# Mutations in a minibinder directed at a DUF2190 family protein

The starting design is a helical minibinder of 79 residues, modelled against a DUF2190 family protein from Alphaproteobacteria. Every structure here is predicted, and every binding outcome is computed from those structures rather than measured.

Target sequence: MKNFVQPGNYVTVTAPAGGITSGDGVLVGHLFGVATTTAKEGEECEIATNGVYDLAKDTGEALTAGAPVYWNASAGEVTTTATDNLRIGTALLAAATAATTGRVLITGHAI

Starting binder sequence: SAAEARAMAALKTVFDIVIAEIRRLAQEGVPVSLVTRDDLRAMLERERQRARDGGASDAMFDKYSEEFVDSLHETLRRQ

Folding the sequences together gives this model.
Amino acid sequence: MKNFVQPGNYVTVTAPAGGITSGDGVLVGHLFGVATTTAKEGEECEIATNGVYDLAKDTGEALTAGAPVYWNASAGEVTTTATDNLRIGTALLAAATAATTGRVLITGHAI
Amino acid sequence: SAAEARAMAALKTVFDIVIAEIRRLAQEGVPVSLVTRDDLRAMLERERQRARDGGASDAMFDKYSEEFVDSLHETLRRQ
Repeated sequence: MKNFVQPGNYVTVTAPAGGITSGDGVLVGHLFGVATTTAKEGEECEIATNGVYDLAKDTGEALTAGAPVYWNASAGEVTTTATDNLRIGTALLAAATAATTGRVLITGHAI
Repeated sequence: SAAEARAMAALKTVFDIVIAEIRRLAQEGVPVSLVTRDDLRAMLERERQRARDGGASDAMFDKYSEEFVDSLHETLRRQ
């Protein structure tokens, strides 16, 4: 197939302002992934576009299993608040209100 | 309610203080995987009055602090 490029499980992006640390959620327009490497602003970084990840969560919001999960880019956290945030996946498990992470199945798309 | 939201914000501030302390220890080279649940509880206890001042009851503080400890300790243990 002459139009195949790569599987797309991992893609390369340019690290945004402030850089990124391995394990961070990374939003580039409507592309969302989890950094597999640490990179300074302007360097190339690999992100995973699928899978289940423990991502930072606001300690004021509980998650329920199966709930839609959005990305708060300014805080670098998952949120249940849809307003001004793009959906990046679905909570795989419940998370208590004060839990520091949520377990999220990501789609690679931010919608 | 507005009162509940203010209390939760006060608790979030307390939790952010503890997270910042953990980051500082990590930057100093402390292996954060060795931080115990009791270490985290002691860090939180130092901030109880801050939570009270923000309107959180002791019952709220105790409940949400244990949720926070359980989650954070598991994360740190895997470091």

Binder helix 3 lies along the target loop from A96 to T100. Binder Y64 rests against target T97 and A98, while E67 touches A96 and A98 and hydrogen-bonds to the backbone of T97 and A98. Binder F68 covers target T59 and T100, and S71 sits against A99, hydrogen-bonding to both the backbone and side chain of T100. Binder R78 forms a salt bridge with target D54, close to the like charge of R103. From helix 1, binder K12 pairs with target D58, and F15 meets T59 and A98.

Each step mutates the parent, meaning the best design up to that point, and is compared with it.

## Step 1: I19->K

I19->K produces much tighter predicted binding than the parent. The isoleucine, on binder helix 1, has no consistent contact with the target, whereas the lysine just reaches target T59 and E77. A flexible, positive side chain plausibly suits the neighbourhood of acidic E77, although such light contact does not fully explain so large a gain. This variant becomes the parent.

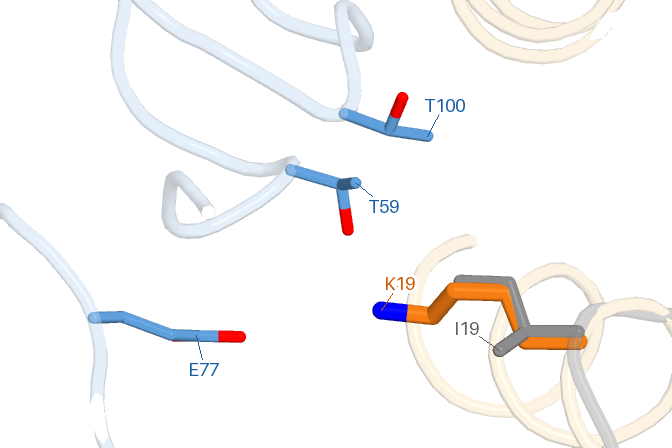
Binder I19->K beside target T59, E77 and T100, with the old side chain gray, the new one orange and target residues blue. Only one of the repeated predictions is pictured each time, with dashes for its possible hydrogen bonds; the discussion ignores those that don't recur across predictions.

## Step 2: M8->E

Carrying M8->E, the binder is greatly impaired in predicted binding. The methionine on helix 1 lies against target G60, and with glutamate the binder can no longer be placed reliably. Glycine leaves the backbone exposed for a nonpolar side chain to cover, and a carboxylate may be a poor substitute, especially on a face that includes target D58. The parent is kept.

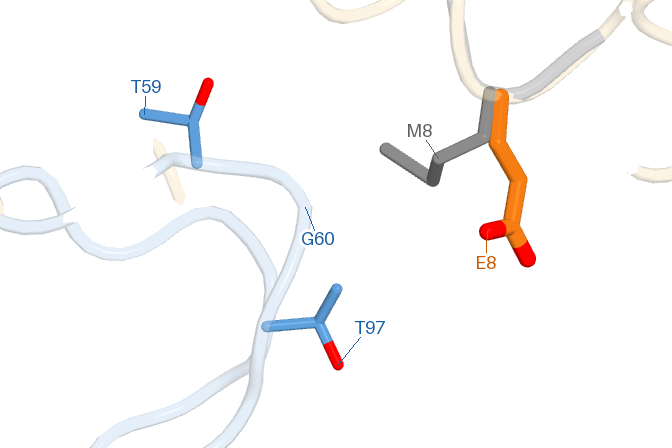
Binder M8->E, laid onto the earlier design's pose, with target T59, G60 and T97.

## Step 3: K12->T, F15->L and E67->D

Together, K12->T, F15->L and E67->D seem to hurt predicted binding severely. In the parent, K12 pairs with target D58, F15 touches A98, and E67 bonds to the backbone of T97 and A98. Threonine removes a charge, leucine removes an aromatic ring, and aspartate shortens the carboxylate's reach. No dependable binding mode emerges, and the loss cannot be assigned to one mutation. All three are dropped.

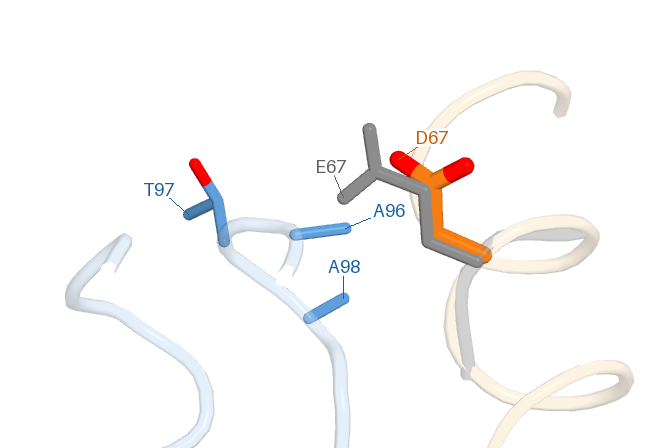
Binder E67->D, overlaid on the earlier pose, with target A96, T97 and A98.

## Step 4: T75->Q

With T75->Q, predicted affinity is essentially unaltered. The threonine on helix 3 only grazes target T100 and T101. The longer glutamine hydrogen-bonds to T100 and rests against T101, and binder L72 also comes into contact with T100. An amide is a natural partner for threonine hydroxyls, but the added contacts bring no clear gain, so the parent stands.

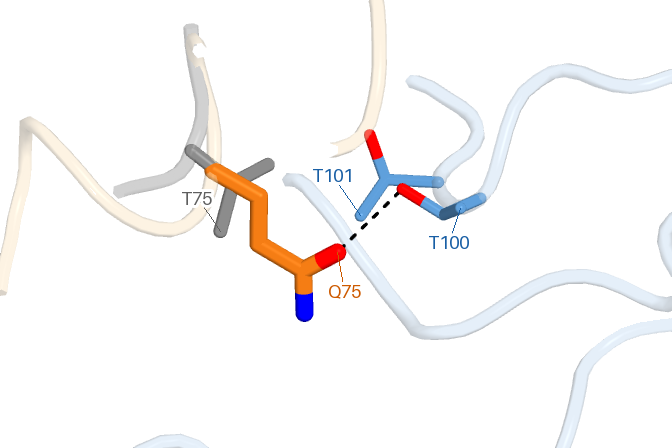
Binder T75->Q with target T100 and T101.

## Step 5: K19->P

K19->P probably makes a much worse binder, according to the prediction. The lysine's light contact with target T59 and E77 gives way to a complex whose arrangement is uncertain. Proline removes the positive charge and, lacking a backbone NH, may also distort helix 1. K19 is retained.

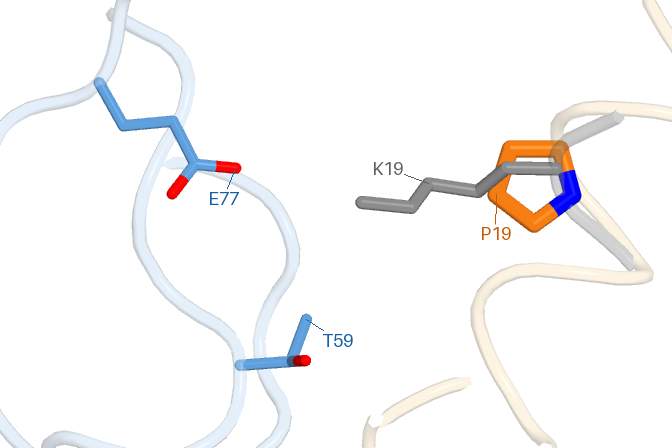
Binder K19->P, placed on the earlier pose, with target T59 and E77.

## Step 6: K12->R, E67->Q and F68->M

Combining K12->R, E67->Q and F68->M produces far looser predicted binding. Arginine keeps the charge that pairs with target D58 but changes its geometry. Glutamine neutralises the group that bonds to the backbone of target T97 and A98, and methionine replaces the ring on T100 with a flexible chain. Each change is fairly conservative, yet together they leave the binder without a well-defined position. Their separate effects are unresolved, and none is kept.

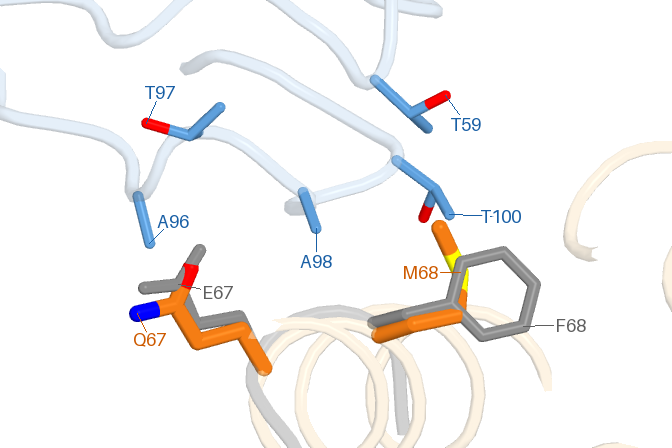
Binder E67->Q and F68->M, superimposed on the earlier pose, with target T59, A96, T97, A98 and T100.

## Step 7: K12->V, E67->D and R78->Q

Carrying K12->V, E67->D and R78->Q, the binder is expected to be heavily impaired. Valine and glutamine cannot form the parent's salt bridges to target D58 and D54, and aspartate may fall short of the T97 and A98 backbone. Removing the like charge near target R103 evidently does not compensate. No reliable complex is obtained, the cause may be any or all of the mutations, and the parent is unchanged.

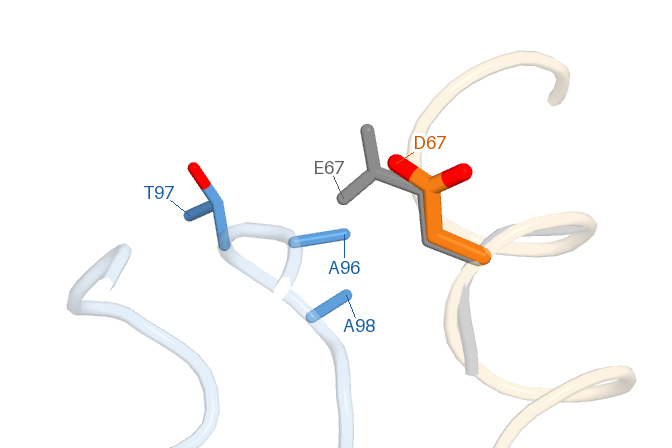
Binder E67->D, laid onto the earlier pose, with target A96, T97 and A98.

## Step 8: L25->M

L25->M seems neutral for predicted binding. Neither side chain at this helix 1 position makes lasting contact with the target, so exchanging similar nonpolar residues plausibly matters little. The mutation is not adopted at this step.

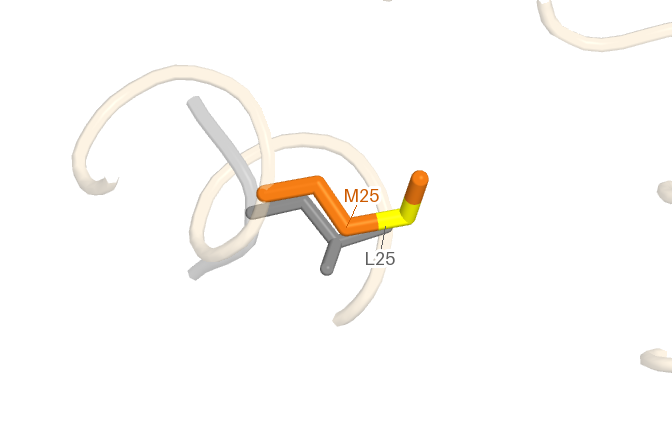
Binder L25->M, with no target residue close enough to be drawn.

## Step 9: K12->H

With K12->H, predicted affinity is badly compromised. The parent's lysine forms a salt bridge with target D58, while the histidine variant finds no trustworthy placement. Histidine is shorter and mostly uncharged at neutral pH, so loss of that ion pair is a likely cause. This single mutation shows that position 12 is sensitive in its own right, and K12 stays.

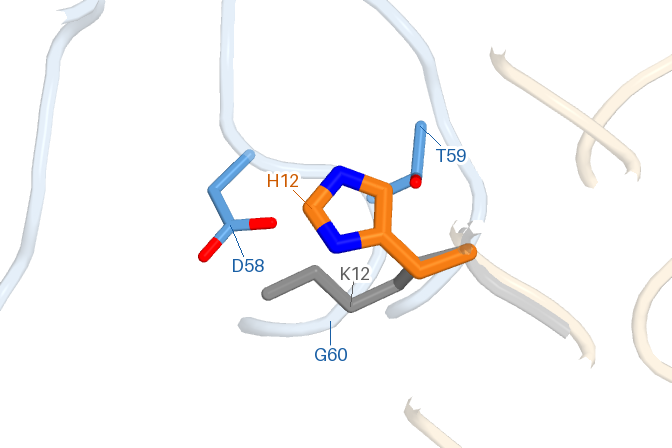
Binder K12->H with target D58, T59 and G60.

## Step 10: L25->M, L34->R and T75->Q

L25->M, L34->R and T75->Q together are predicted to make a better binder. Q75 again hydrogen-bonds to target T100 and lies against T101, and binder L72 again meets T100. Position 25 and loop position 34 have no regular target contact before or after.

L25->M and T75->Q are each about neutral alone, so the gain may come from L34->R or from the combination. L34->R is not tested separately, and the contacts do not settle the question. All three mutations join K19 in the new parent.

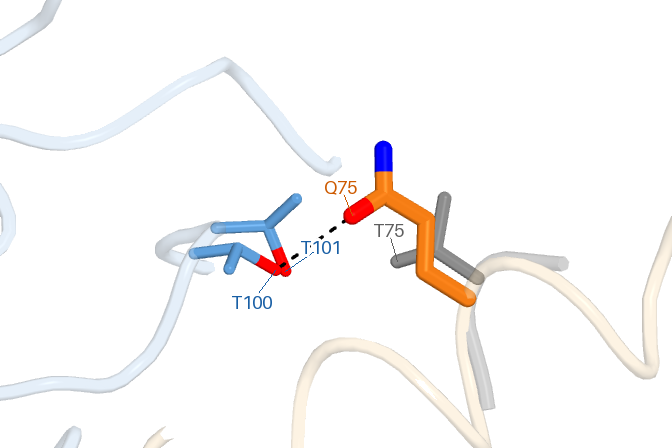
Binder T75->Q with target T100 and T101.

## Step 11: S71->D

S71->D produces looser predicted binding than the parent. The serine on helix 3 touches target A99 and bonds to the backbone and side chain of T100. Aspartate keeps these interactions, presses against T100, and adds bonds to the backbone and side chain of T101. However, binder L72 loses contact with T100, and Q75 shifts its hydrogen bond from T100 to T101.

The cost of partly burying a charge and disturbing these neighbours may outweigh the extra hydrogen bonds. S71 is retained.

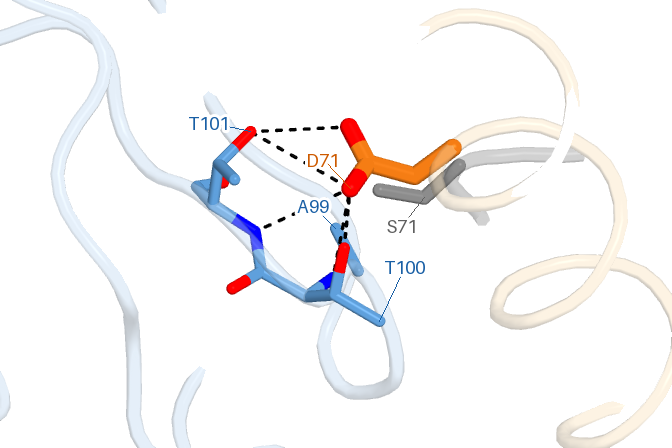
Binder S71->D with target A99, T100 and T101.

## Step 12: K19->L, L72->P and Q75->L

Carrying K19->L, L72->P and Q75->L, the binder is strongly impaired in predicted binding. The leucines remove the charge near target E77 and the amide that bonds to T100. Proline replaces a side chain resting on T100 and may kink helix 3. Any of these could explain why the binder has no settled position, and the set is discarded.

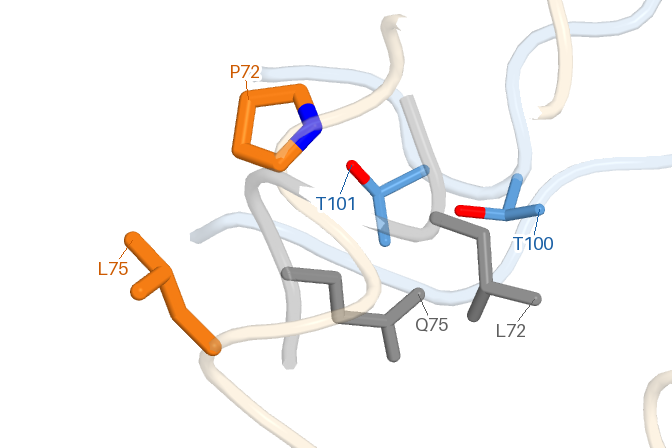
Binder Q75->L and L72->P, overlaid on the earlier pose, with target T100 and T101.

## Step 13: Q27->R, S71->D and Q75->Y

Q27->R, S71->D and Q75->Y seem to hurt predicted binding greatly. Q27, on helix 1, has no persistent target contact in the parent, whereas S71 and Q75 both bond to target T100. The variant cannot be positioned with certainty. S71->D alone causes a smaller loss, so the other mutations probably contribute, perhaps through tyrosine crowding T100 and T101. The parent is kept.

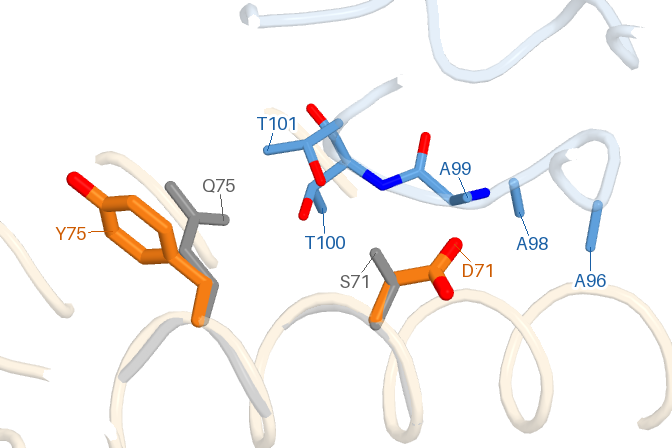
Binder S71->D and Q75->Y, placed on the earlier pose, with target A96, A98, A99, T100 and T101.

## Step 14: K19->H

With K19->H, modelled affinity is sharply reduced. Lysine brushes target T59 and E77, but histidine holds no contact with the target, and binder Q75 also loses its contact with T101. Lysine thus outperforms isoleucine, proline and histidine in single mutations, which suggests that reach and positive charge matter here despite the slight contact. K19 remains.

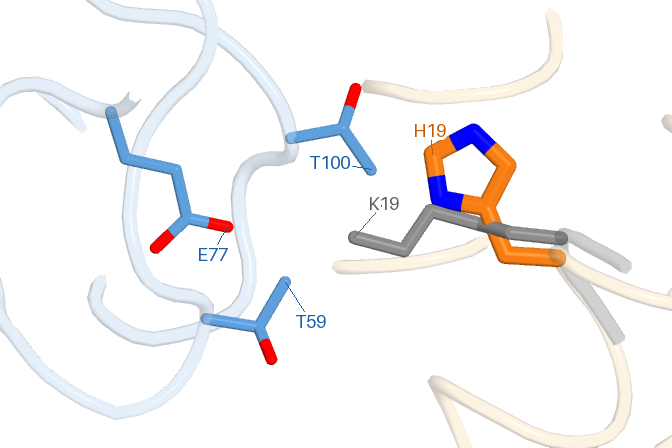
Binder K19->H with target T59, E77 and T100.

## Step 15: F68->L

F68->L is predicted to give a much worse binder. The phenylalanine on helix 3 sits against target T100, while leucine only skims T59, A98 and T100. Nonpolar character alone appears insufficient, and the broad ring probably fills the space between these target loops more completely. F68 is kept.

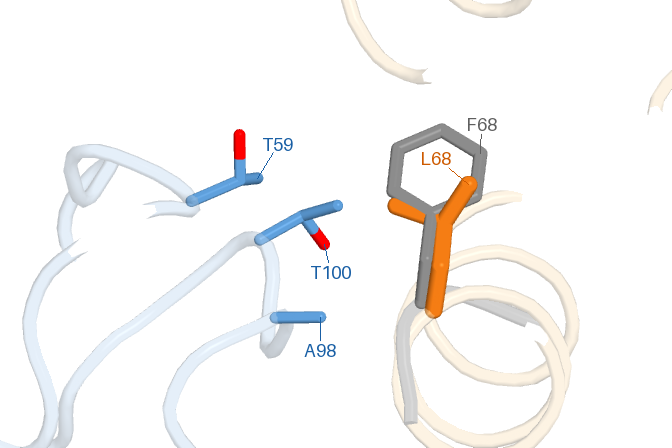
Binder F68->L with target T59, A98 and T100.

## Step 16: E67->W

E67->W produces far looser predicted binding. Glutamate fits against target A96 and A98 and bonds to the backbone of T97 and A98, whereas the tryptophan variant has no reliable binding mode. A bulky indole cannot accept hydrogen bonds as a carboxylate does, which probably costs the binder its hold on this loop. E67 stays.

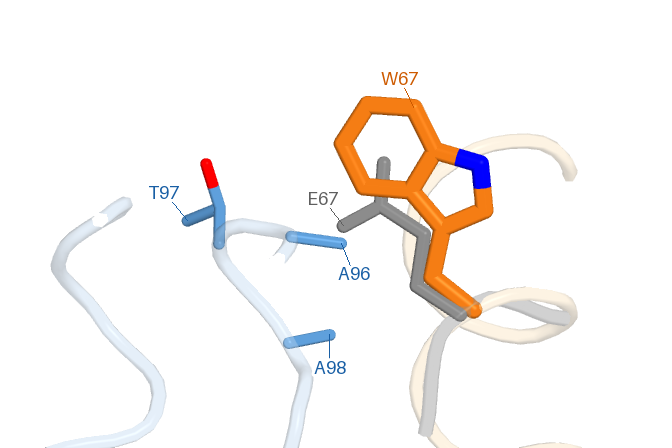
Binder E67->W with target A96, T97 and A98.

## Step 17: E67->L, L72->T and R78->K

Carrying E67->L, L72->T and R78->K, the binder is severely impaired in the prediction. Leucine cannot make the bonds to the target T97 and A98 backbone, threonine offers less nonpolar surface to T100, and lysine keeps the charge facing D54 with less reach. The binder's placement is uncertain. The result fits a need for E67 without isolating it, and none of the mutations is carried forward.

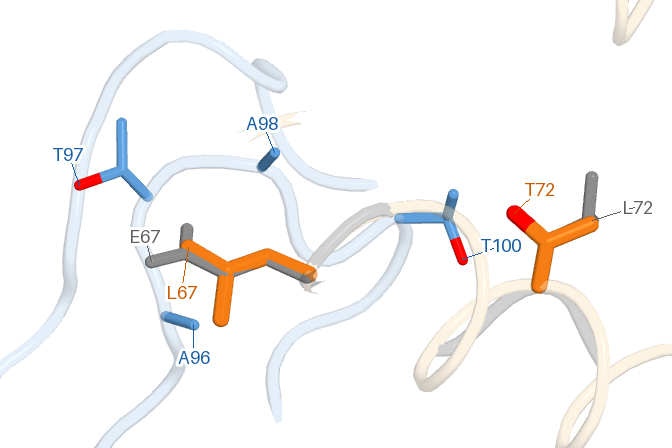
Binder E67->L and L72->T, superimposed on the earlier pose, with target A96, T97, A98 and T100.

## Step 18: Y64->E, E67->R and S71->L

Y64->E, E67->R and S71->L appear very damaging to predicted binding. Glutamate replaces the ring on target T97 and A98, arginine reverses the charge facing their backbone, and leucine puts bulk in place of the hydroxyl bonded to T100. With this much of helix 3's binding face changed, no clear complex emerges and individual effects cannot be separated. The parent stands.

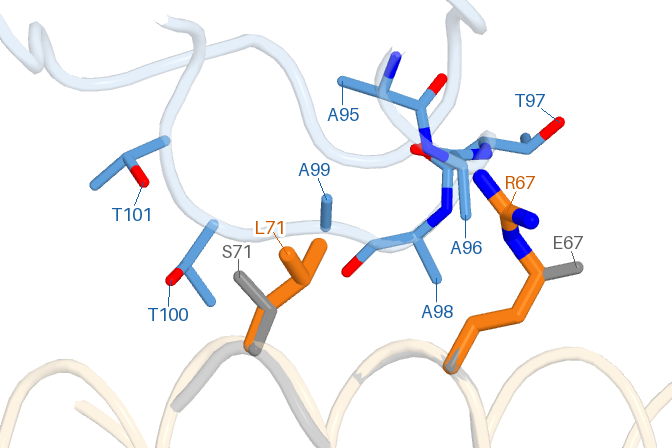
Binder E67->R and S71->L, laid onto the earlier pose, with target A95, A96, T97, A98, A99, T100 and T101.

## The resulting design

The best design is that of step 10, carrying I19->K, L25->M, L34->R and T75->Q. Its predicted binding is far better than that of the start, and its interface is modelled with confidence. In this model, binder K12 forms salt bridges with both target D58 and E77, and M8 touches T97 as well as G60.

Final binder sequence: SAAEARAMAALKTVFDIVKAEIRRMAQEGVPVSRVTRDDLRAMLERERQRARDGGASDAMFDKYSEEFVDSLHEQLRRQ

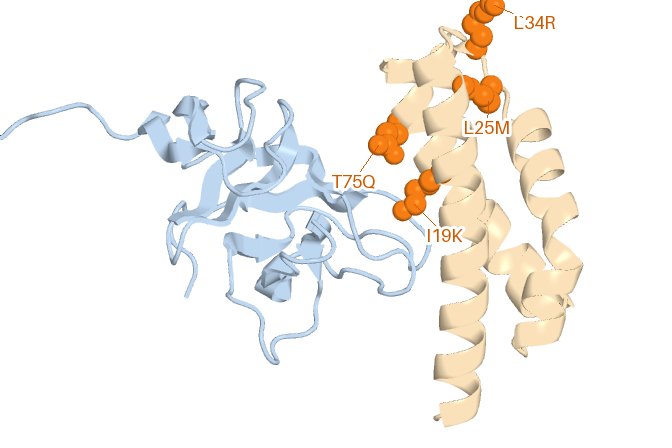
The whole final complex, with the target pale blue, the binder pale orange and side chains that differ from the start as orange spheres.

## What the target wants from a binder

The predictions favor a helix fitted closely along target residues A96 to T101. Single mutations support a glutamate at binder position 67 to bond with the loop backbone, an aromatic ring at 68 against T100, and a small, neutral hydroxyl at 71. On helix 1, they favor nonpolar M8 over target G60, and lysines at 12 and 19 facing the acidic D58 and E77.

Binder F15, Y64 and L72 supply further packing, and R78 pairs with target D54. These are changed only in combinations, so their individual importance is uncertain. Glutamine at 75 suits the target's threonines, but is favored only in company with M25 and R34.

The predictions argue against acidic residues at binder positions 8 and 71, histidine in place of either lysine, leucine at 68, tryptophan at 67, and proline within the contacting helices. They also show that added hydrogen bonds do not by themselves improve a design: side chains whose size and charge preserve the existing fit fare best.